# Fitting a minibinder to an aromatic helical surface

An exposed patch of aromatic side chains poses a problem of both burial and shape. A binder must shield the rings from water without crowding them, while accommodating the polar groups around the edge. Here the target was a putative enzyme from Enterobacteriaceae, possibly just one domain of it, and the binder was a three-helix protein of 69 residues.

Target sequence: MLGLINQPEHFKQWFGEFITQSRHELDVAPPEPPYQPDEIYDALQQGDTLERLGGLRVLRIDGEVFVNGEKTQLPAPSGLDALATHLTLRADHFGDALEDPSFLAMLAALVNSGYWFFGD

Starting binder: EESDFIELIAEFAEEHKSEFKEAIKAFDDNGVDFEDFDDDLAAFANGDDDVMEDIMKEYYESIIRREHR

Computed backbone of the complex, before any changes:
């Protein structure tokens, strides 16, 4: 039991969840209607930017990205690093990840949760 | 065993020091309120003994909660 508890992977998973868990209620405003993944792609390609919700905590550890107490569930495509790196995201920050349908679906889910939103 | 785990936490903090400092800057720029921030990622990244002890305590408490029936 103690050997399992002291495994680095268990601590890293817990730490990413602990640090990014909000201590206060976030003021999310999910879009109505929700975005489809192709709408996310089109908006970014037109030059719209994604803004991180104020107060949202995002942390990258060893290629894994944690958002508001949860690890992102996709295998780490290159675009995940951008979410942790930039408060304002443009299409070029994501690079080839925008051509990955699974990444776009994840990004749409994050936008539809209100964690990111399109600015100008 | 606890001393071994403290060394693991210290190694983890040092290994990721630059990543955590970038995250702290992003938190500050994004309006995360440091007065309400219960954990001190900056102090942890710099190896602050009190913060590391607090993090270890929180981690062990989380494990104990999982093991309760």
């Amino acid at each position: 039991m103690l050997g399992l508890i002291n495994q680095p992977e268990h601590f890293k998973q817990w730490f990413g969840e602990f640090i990014t868990q909000s201590r206060h209620e976030l003021d999310v405003a999910p879009p109505e209607p929700p975005y489809q993944p192709d709408e996310i792609y089109d908006a970014l390609q037109q030059g719209d930017t994604l803004e991180r919700l104020g107060g949202l905590r995002v942390l990258r550890i060893d290629g894994e990205v944690f958002v508001n107490g949860e690890k992102t569930q996709l295998p780490a495509p290159s675009g995940l690093d951008a979410l942790a790196t930039h408060l304002t995201l443009r299409a070029d920050h994501f690079g080839d990840a925008l051509e990955d349908p699974s990444f776009l679906a994840m990004l749409a889910a994050l936008v539809n949760s209100g964690y990111w939103f399109f600015g100008d | 065993e606890e001393s071994d785990f403290i060394e693991l936490i210290a190694e983890f903090a040092e290994e990721h020091k630059s990543e955590f400092k970038e995250a702290i800057k992003a938190f500050d720029d994004n309006g995360v309120d440091f007065e309400d921030f219960d954990d001190d990622l900056a102090a942890f990244a710099n190896g602050d003994d009190d913060v590391m002890e607090d993090i270890m305590k929180e981690y062990y408490e989380s494990i104990i909660r999982r093991e309760h029936r």

The site combined helical target residues F11, W14, F15, F18 and I19 with a strand carrying R57, V58 and L59. Each candidate added mutations to the running best and was compared with it. All structures and binding effects were computed, not measured, and may be mistaken.

## L8F, F12K, E19V and E67K

In the binder's first helix, L8 touched target P8, and F12 lay against target F11, K12, F15 and I61. Binder E19 grazed target R60 and D62, while E67, in the third helix, grazed target M1.

This candidate was far inferior by the score. The binder shifted: V19 reached target F15, but F8 and K67 had no lasting partners, and K12 only brushed target N6. Putting a charge in place of a well-packed ring was a plausible cause, though the mutations were not separated.

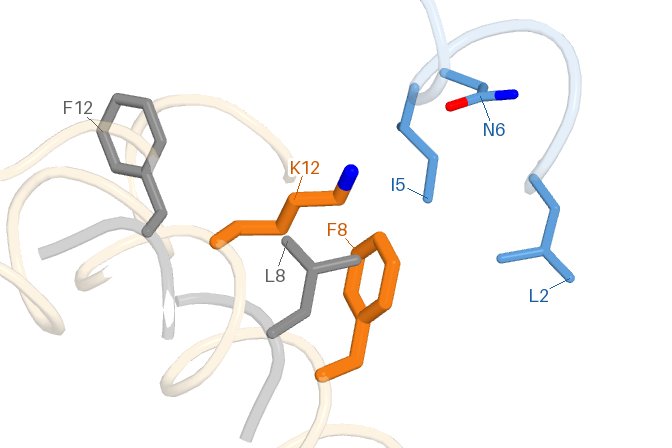
F12K and L8F near target L2, I5 and N6, with the old binder laid onto the new pose; old side chains are gray, new ones orange and target residues blue. These views use one predicted model apiece and draw its polar contacts as dashes; some don't hold up in repeat predictions, and the text doesn't count them.

## F27W

Binder F27, in the first helix, rested on target I19 and R57. The model judged the tryptophan version more likely to bind, and it became the running best.

W27 kept both partners, added target T20 and V58, and hydrogen-bonded to the V58 backbone. Indole offers a broader face than phenylalanine and an NH donor, which probably suited an available backbone carbonyl on the strand.

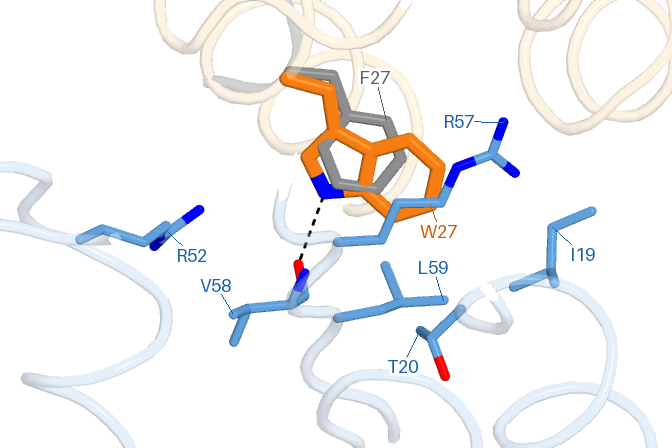
F27W among target I19, T20, R57 and V58.

## F5M, I9F, D40L and Y59N

Binder F5 contacted target I5, N6 and F11, and binder I9 also met F11. In the second helix, D40 skimmed target I19; in the third, Y59 nestled against target I5, H10, F11 and W14.

Together, the mutations were expected to hurt greatly. F9 still met target F11, but M5 scarcely reached target I5, and neither L40 nor N59 held a contact. Losing two aromatic rings from the patch may have been responsible.

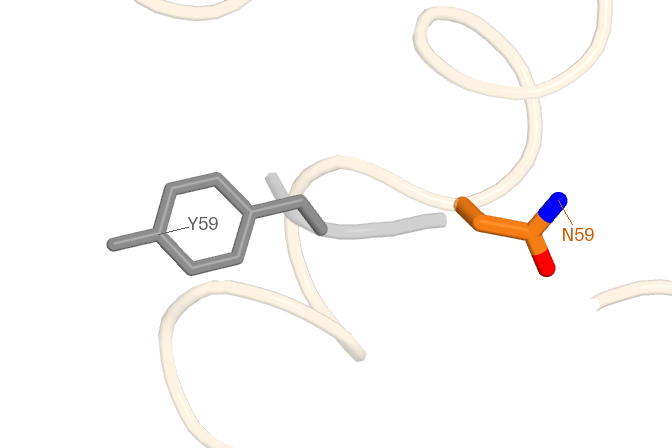
Y59N, with the old binder laid onto the new pose and no target residue near enough to draw.

## Y59W

This mutation changed only binder Y59, the ring lying against target I5, H10, F11 and W14. Binding became much less likely, by the model.

W59 found no stable contact, and binder F5 lost target F11. Aromatic character alone was evidently insufficient; the larger indole probably could not fit tyrosine's space.

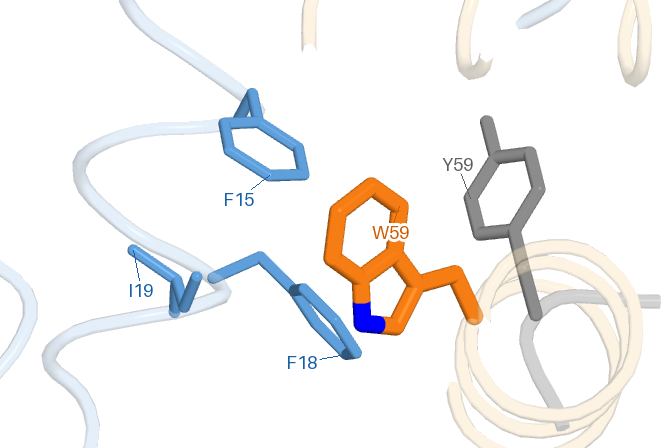
Y59W with target F15, F18 and I19, the old binder laid onto the new pose.

## E1Q and F20T

Binder E1, at the chain's tip, brushed target N6, while F20 in the first helix covered target F15, L59 and I61. By the score, the candidate was inferior.

Q1 behaved like its predecessor, whereas T20 barely reached target L59. Threonine is short and favors helices poorly, so it was the likelier culprit.

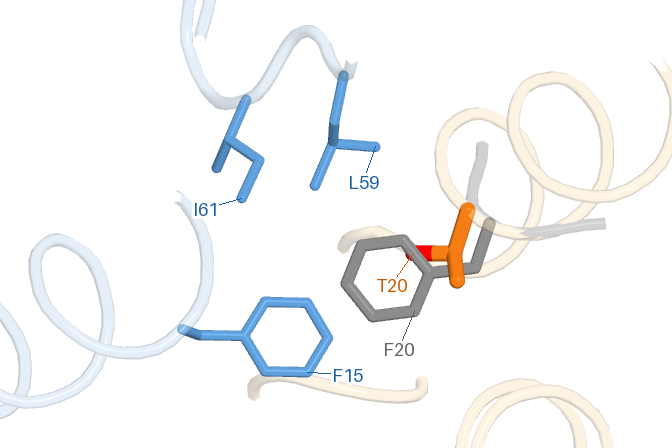
F20T beside target F15, L59 and I61.

## E19D, D33Y, F34K and I63E

Binder E19 formed a salt bridge with target R60, and loop residue D33 touched and hydrogen-bonded to target H24. Binder F34 and I63, in the second and third helices, had no persistent target contacts.

The combination was expected to help, and all four mutations were carried forward. D19 kept the salt bridge, Y33 leaned on target H24, and K34 stayed unengaged. E63 met target I5 and H10, hydrogen-bonding to the histidine, while binder Y60 gained a hydrogen bond to target N6. Replacing idle hydrophobic groups with polar ones may have helped, but no single mutation could be credited.

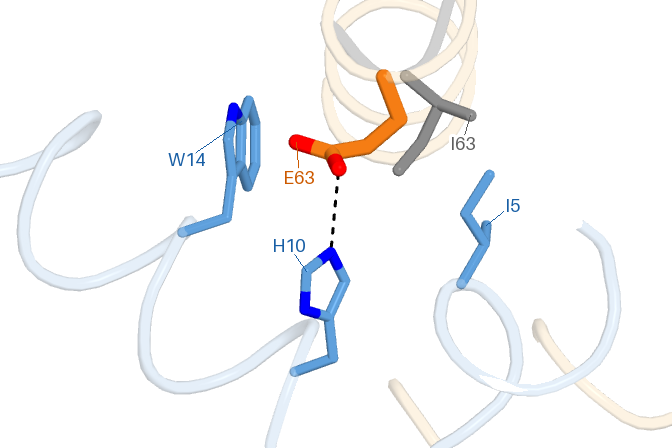
I63E next to target I5, H10 and W14.

## F37L and Y59D

Binder F37, in the second helix, only grazed target R57. Y59 had its usual packing, plus a hydrogen bond to the backbone of target I5.

The model found this pair far less likely to bind. L37 still grazed the arginine, but D59 lost its hold and the binder moved. A short carboxylate is costly to bury and cannot cover neighboring rings, which pointed toward Y59D.

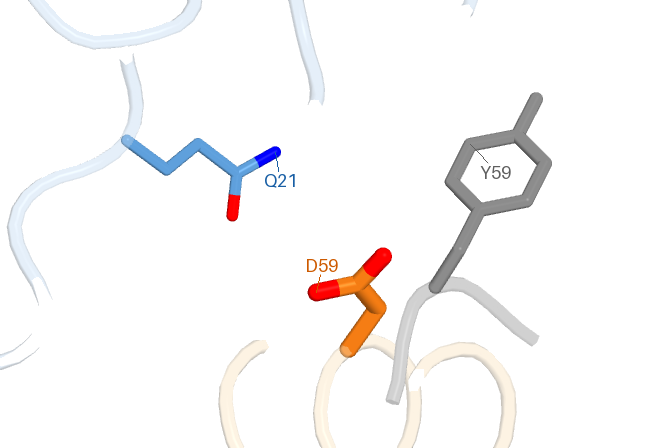
Y59D near target Q21, with the old binder laid onto the new pose.

## F5L, L8E, G31D and F37V

Binder F5 sat against target N6 and F11. Binder L8, loop residue G31 and F37 lightly touched target P8, G55 and R57, respectively.

The candidate proved inferior by the score. L5 contacted target N6 and P8 but lost F11; E8 met target P8, D31 had no steady partner, and V37 remained marginal. Binder V32 also slipped off target G55 and R57. Reduced aromatic packing or the loss of a flexible loop glycine could have explained the decline.

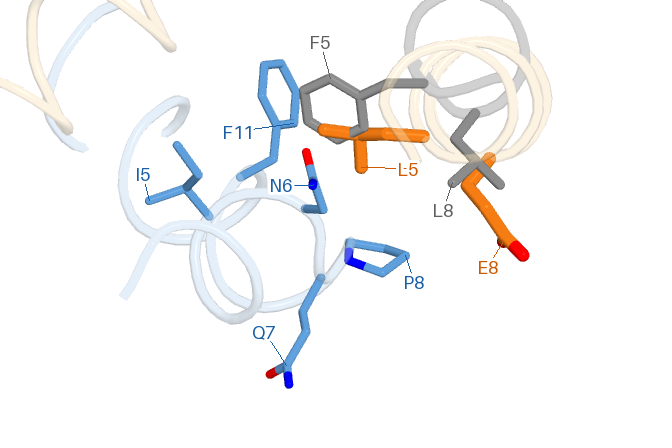
F5L and L8E with target I5, N6, P8 and F11.

## Y59Q and E63W

These third-helix neighbors both touched target I5 and H10. Binder Y59 also reached target F11 and W14, and hydrogen-bonded to the target backbone, while E63 bonded to target H10.

Changing both was expected to hurt badly. Q59 ended up at target F18, and W63 lay against target H10, Q13 and W14, hydrogen-bonding to target E17. These new contacts apparently could not replace the tyrosine's fit.

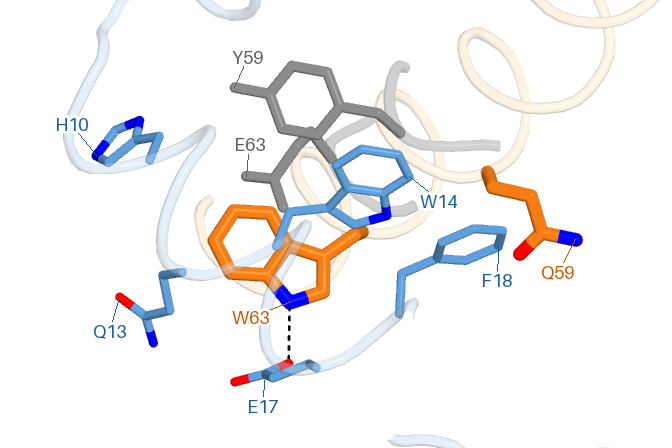
Y59Q and E63W with target H10, Q13, W14, E17 and F18, the old binder laid onto the new pose.

## F44M

Binder F44, in the second helix, pressed against target F15. With methionine there, the design was far inferior by the score.

M44 still touched target F15, so the contacts did not explain the drop. A rigid ring may have packed better or braced the binder's own core.

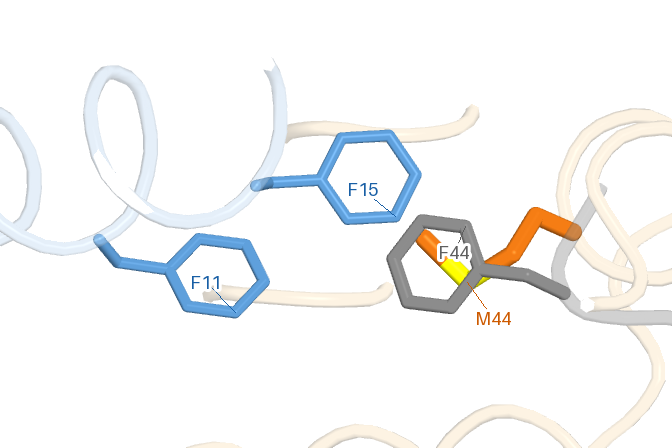
F44M beside target F11 and F15.

## F5L and D40L

Binder F5 contacted target N6 and F11. By now, binder D40 lay on target I19 and formed salt bridges with target R23 and R57.

Binding was much less likely by the model, which could not place the binder reliably. Leucine cannot pair with arginine, and an earlier candidate containing F5L had remained docked, so D40L was a reasonable, unproven suspect.

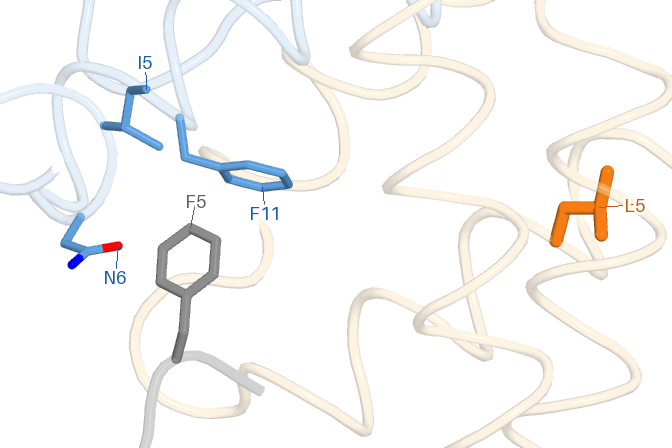
F5L near target I5, N6 and F11, with the variant laid onto the earlier design's pose.

## E63D and I64T

Binder E63 touched target I5 and hydrogen-bonded to target H10, while neighboring I64 had no regular partner. The score was essentially unchanged, and the running best stayed in place.

The shorter D63 kept only target I5, and T64 remained unengaged. The histidine hydrogen bond therefore seemed dispensable, which cautioned against crediting it with the earlier gain.

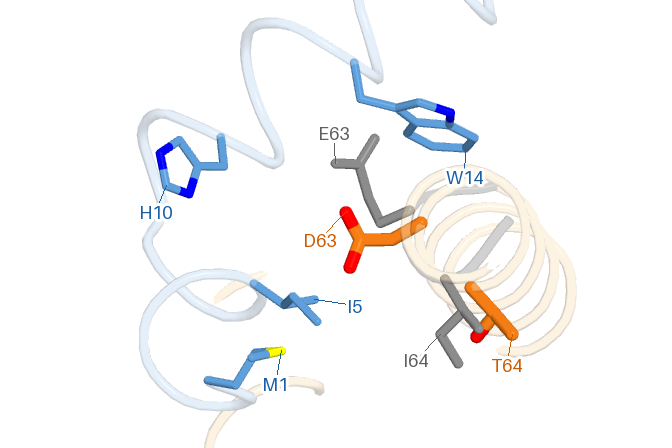
E63D and I64T near target M1, I5, H10 and W14.

## L8Q and E58H

Binder L8 skimmed target P8, and E58 in the third helix rested on target W14 and F18. This candidate was superior by the score and became the running best.

Q8 settled against target P8, and H58 kept both aromatic partners. A largely neutral imidazole may have suited those rings better than a carboxylate. An unfavorable approach between binder E15 and target D62 also disappeared, leaving the source of the gain uncertain.

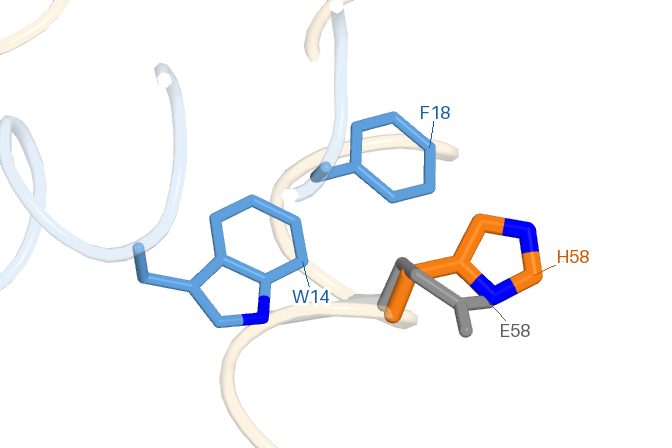
E58H against target W14 and F18.

## Y59H

Binder Y59 still lay among target I5, H10, F11 and W14, bonded to the I5 backbone. Histidine in its place was expected to hurt severely.

The binder shifted, and H59 touched target F18 instead. Although histidine can form hydrogen bonds, its smaller ring probably could neither fill the space nor reach as far as tyrosine's hydroxyl.

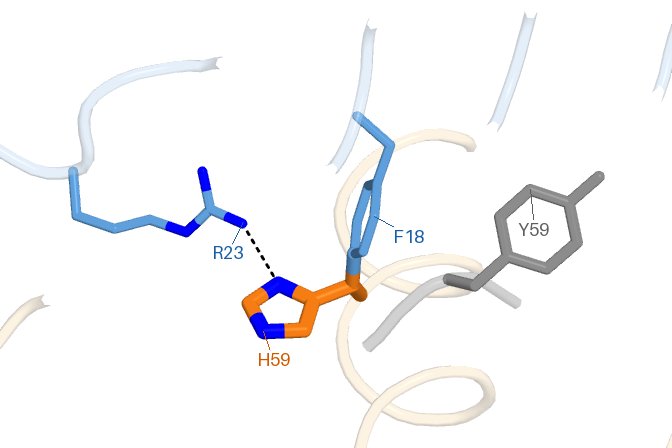
Y59H with target F18 and R23, the old binder laid onto the new pose.

## I55W and E63T

In the third helix, binder I55 fitted against target F11, W14 and F15. E63 touched target I5, H10 and W14, hydrogen-bonding to H10.

The model rated this candidate far less likely to bind. W55 contacted target F15, F18 and I19, abandoning F11 and W14, while T63 lost target W14 and the hydrogen bond. Since losing that bond had been tolerated before, excess bulk at binder position 55 seemed the likelier cause.

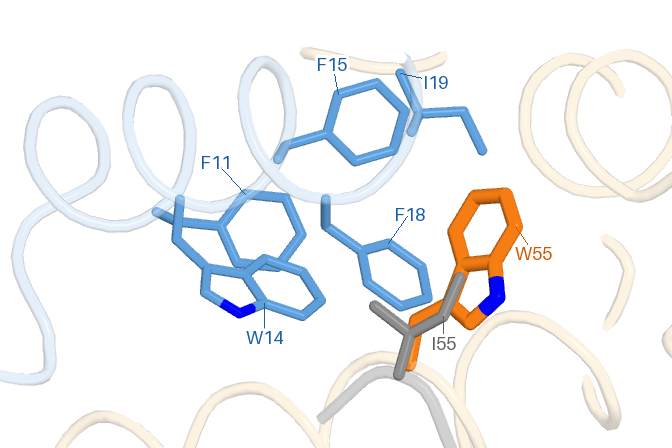
I55W among target F11, W14, F15, F18 and I19.

## F12W, D29F, Y59W and S62W

Binder F12 contacted target F11, K12, F15 and I61, and D29 brushed target L87. Y59 occupied its usual niche, while S62 touched and hydrogen-bonded to target W14.

The result was far inferior by the score, with no trustworthy binding arrangement. Four enlargements may have overcrowded the interface, and Y59W alone had already been heavily penalized.

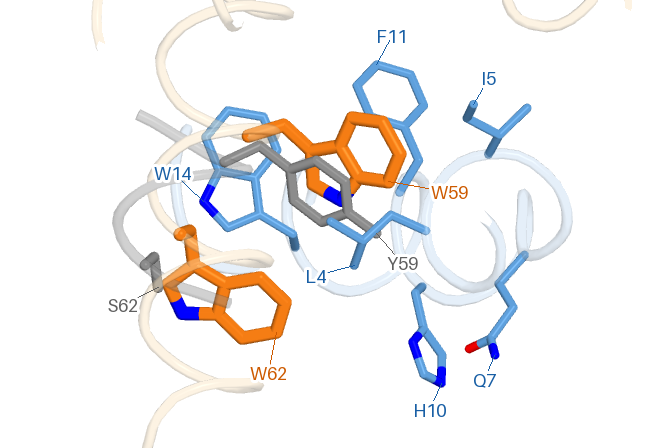
Y59W and S62W with target I5, H10, F11 and W14.

## The resulting design

The overall best carried F27W, E19D, D33Y, F34K, I63E, L8Q and E58H. It was far superior to the start by the score, and its interface was predicted with confidence.

Final binder: EESDFIEQIAEFAEEHKSDFKEAIKAWDDNGVYKEDFDDDLAAFANGDDDVMEDIMKHYYESEIRREHR

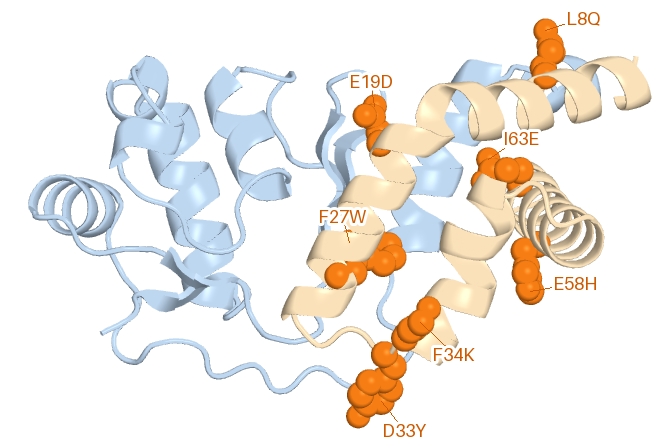
The final complex, with the target pale blue, the binder pale orange and side chains that differ from the start as orange spheres.

## What the predictions favored

The predictions favored a closely fitted hydrophobic center over target F11, W14 and F15. Binder Y59 had the strongest support: its ring filled a niche, it hydrogen-bonded to the target backbone, and every candidate replacing it fared far worse. Single mutations also supported phenylalanine at binder position 44 and tryptophan at 27, beside the target strand. Combined mutations suggested keeping binder F5, F12, F20 and the compact I55.

Around that center, the model favored polar side chains, including binder Q8, H58 and an acid at 63, with D40 facing target R23 and R57, although none was tested alone. It disfavored candidates that shrank or charged the central rings, removed that aspartate, or added bulk where the fit was already snug.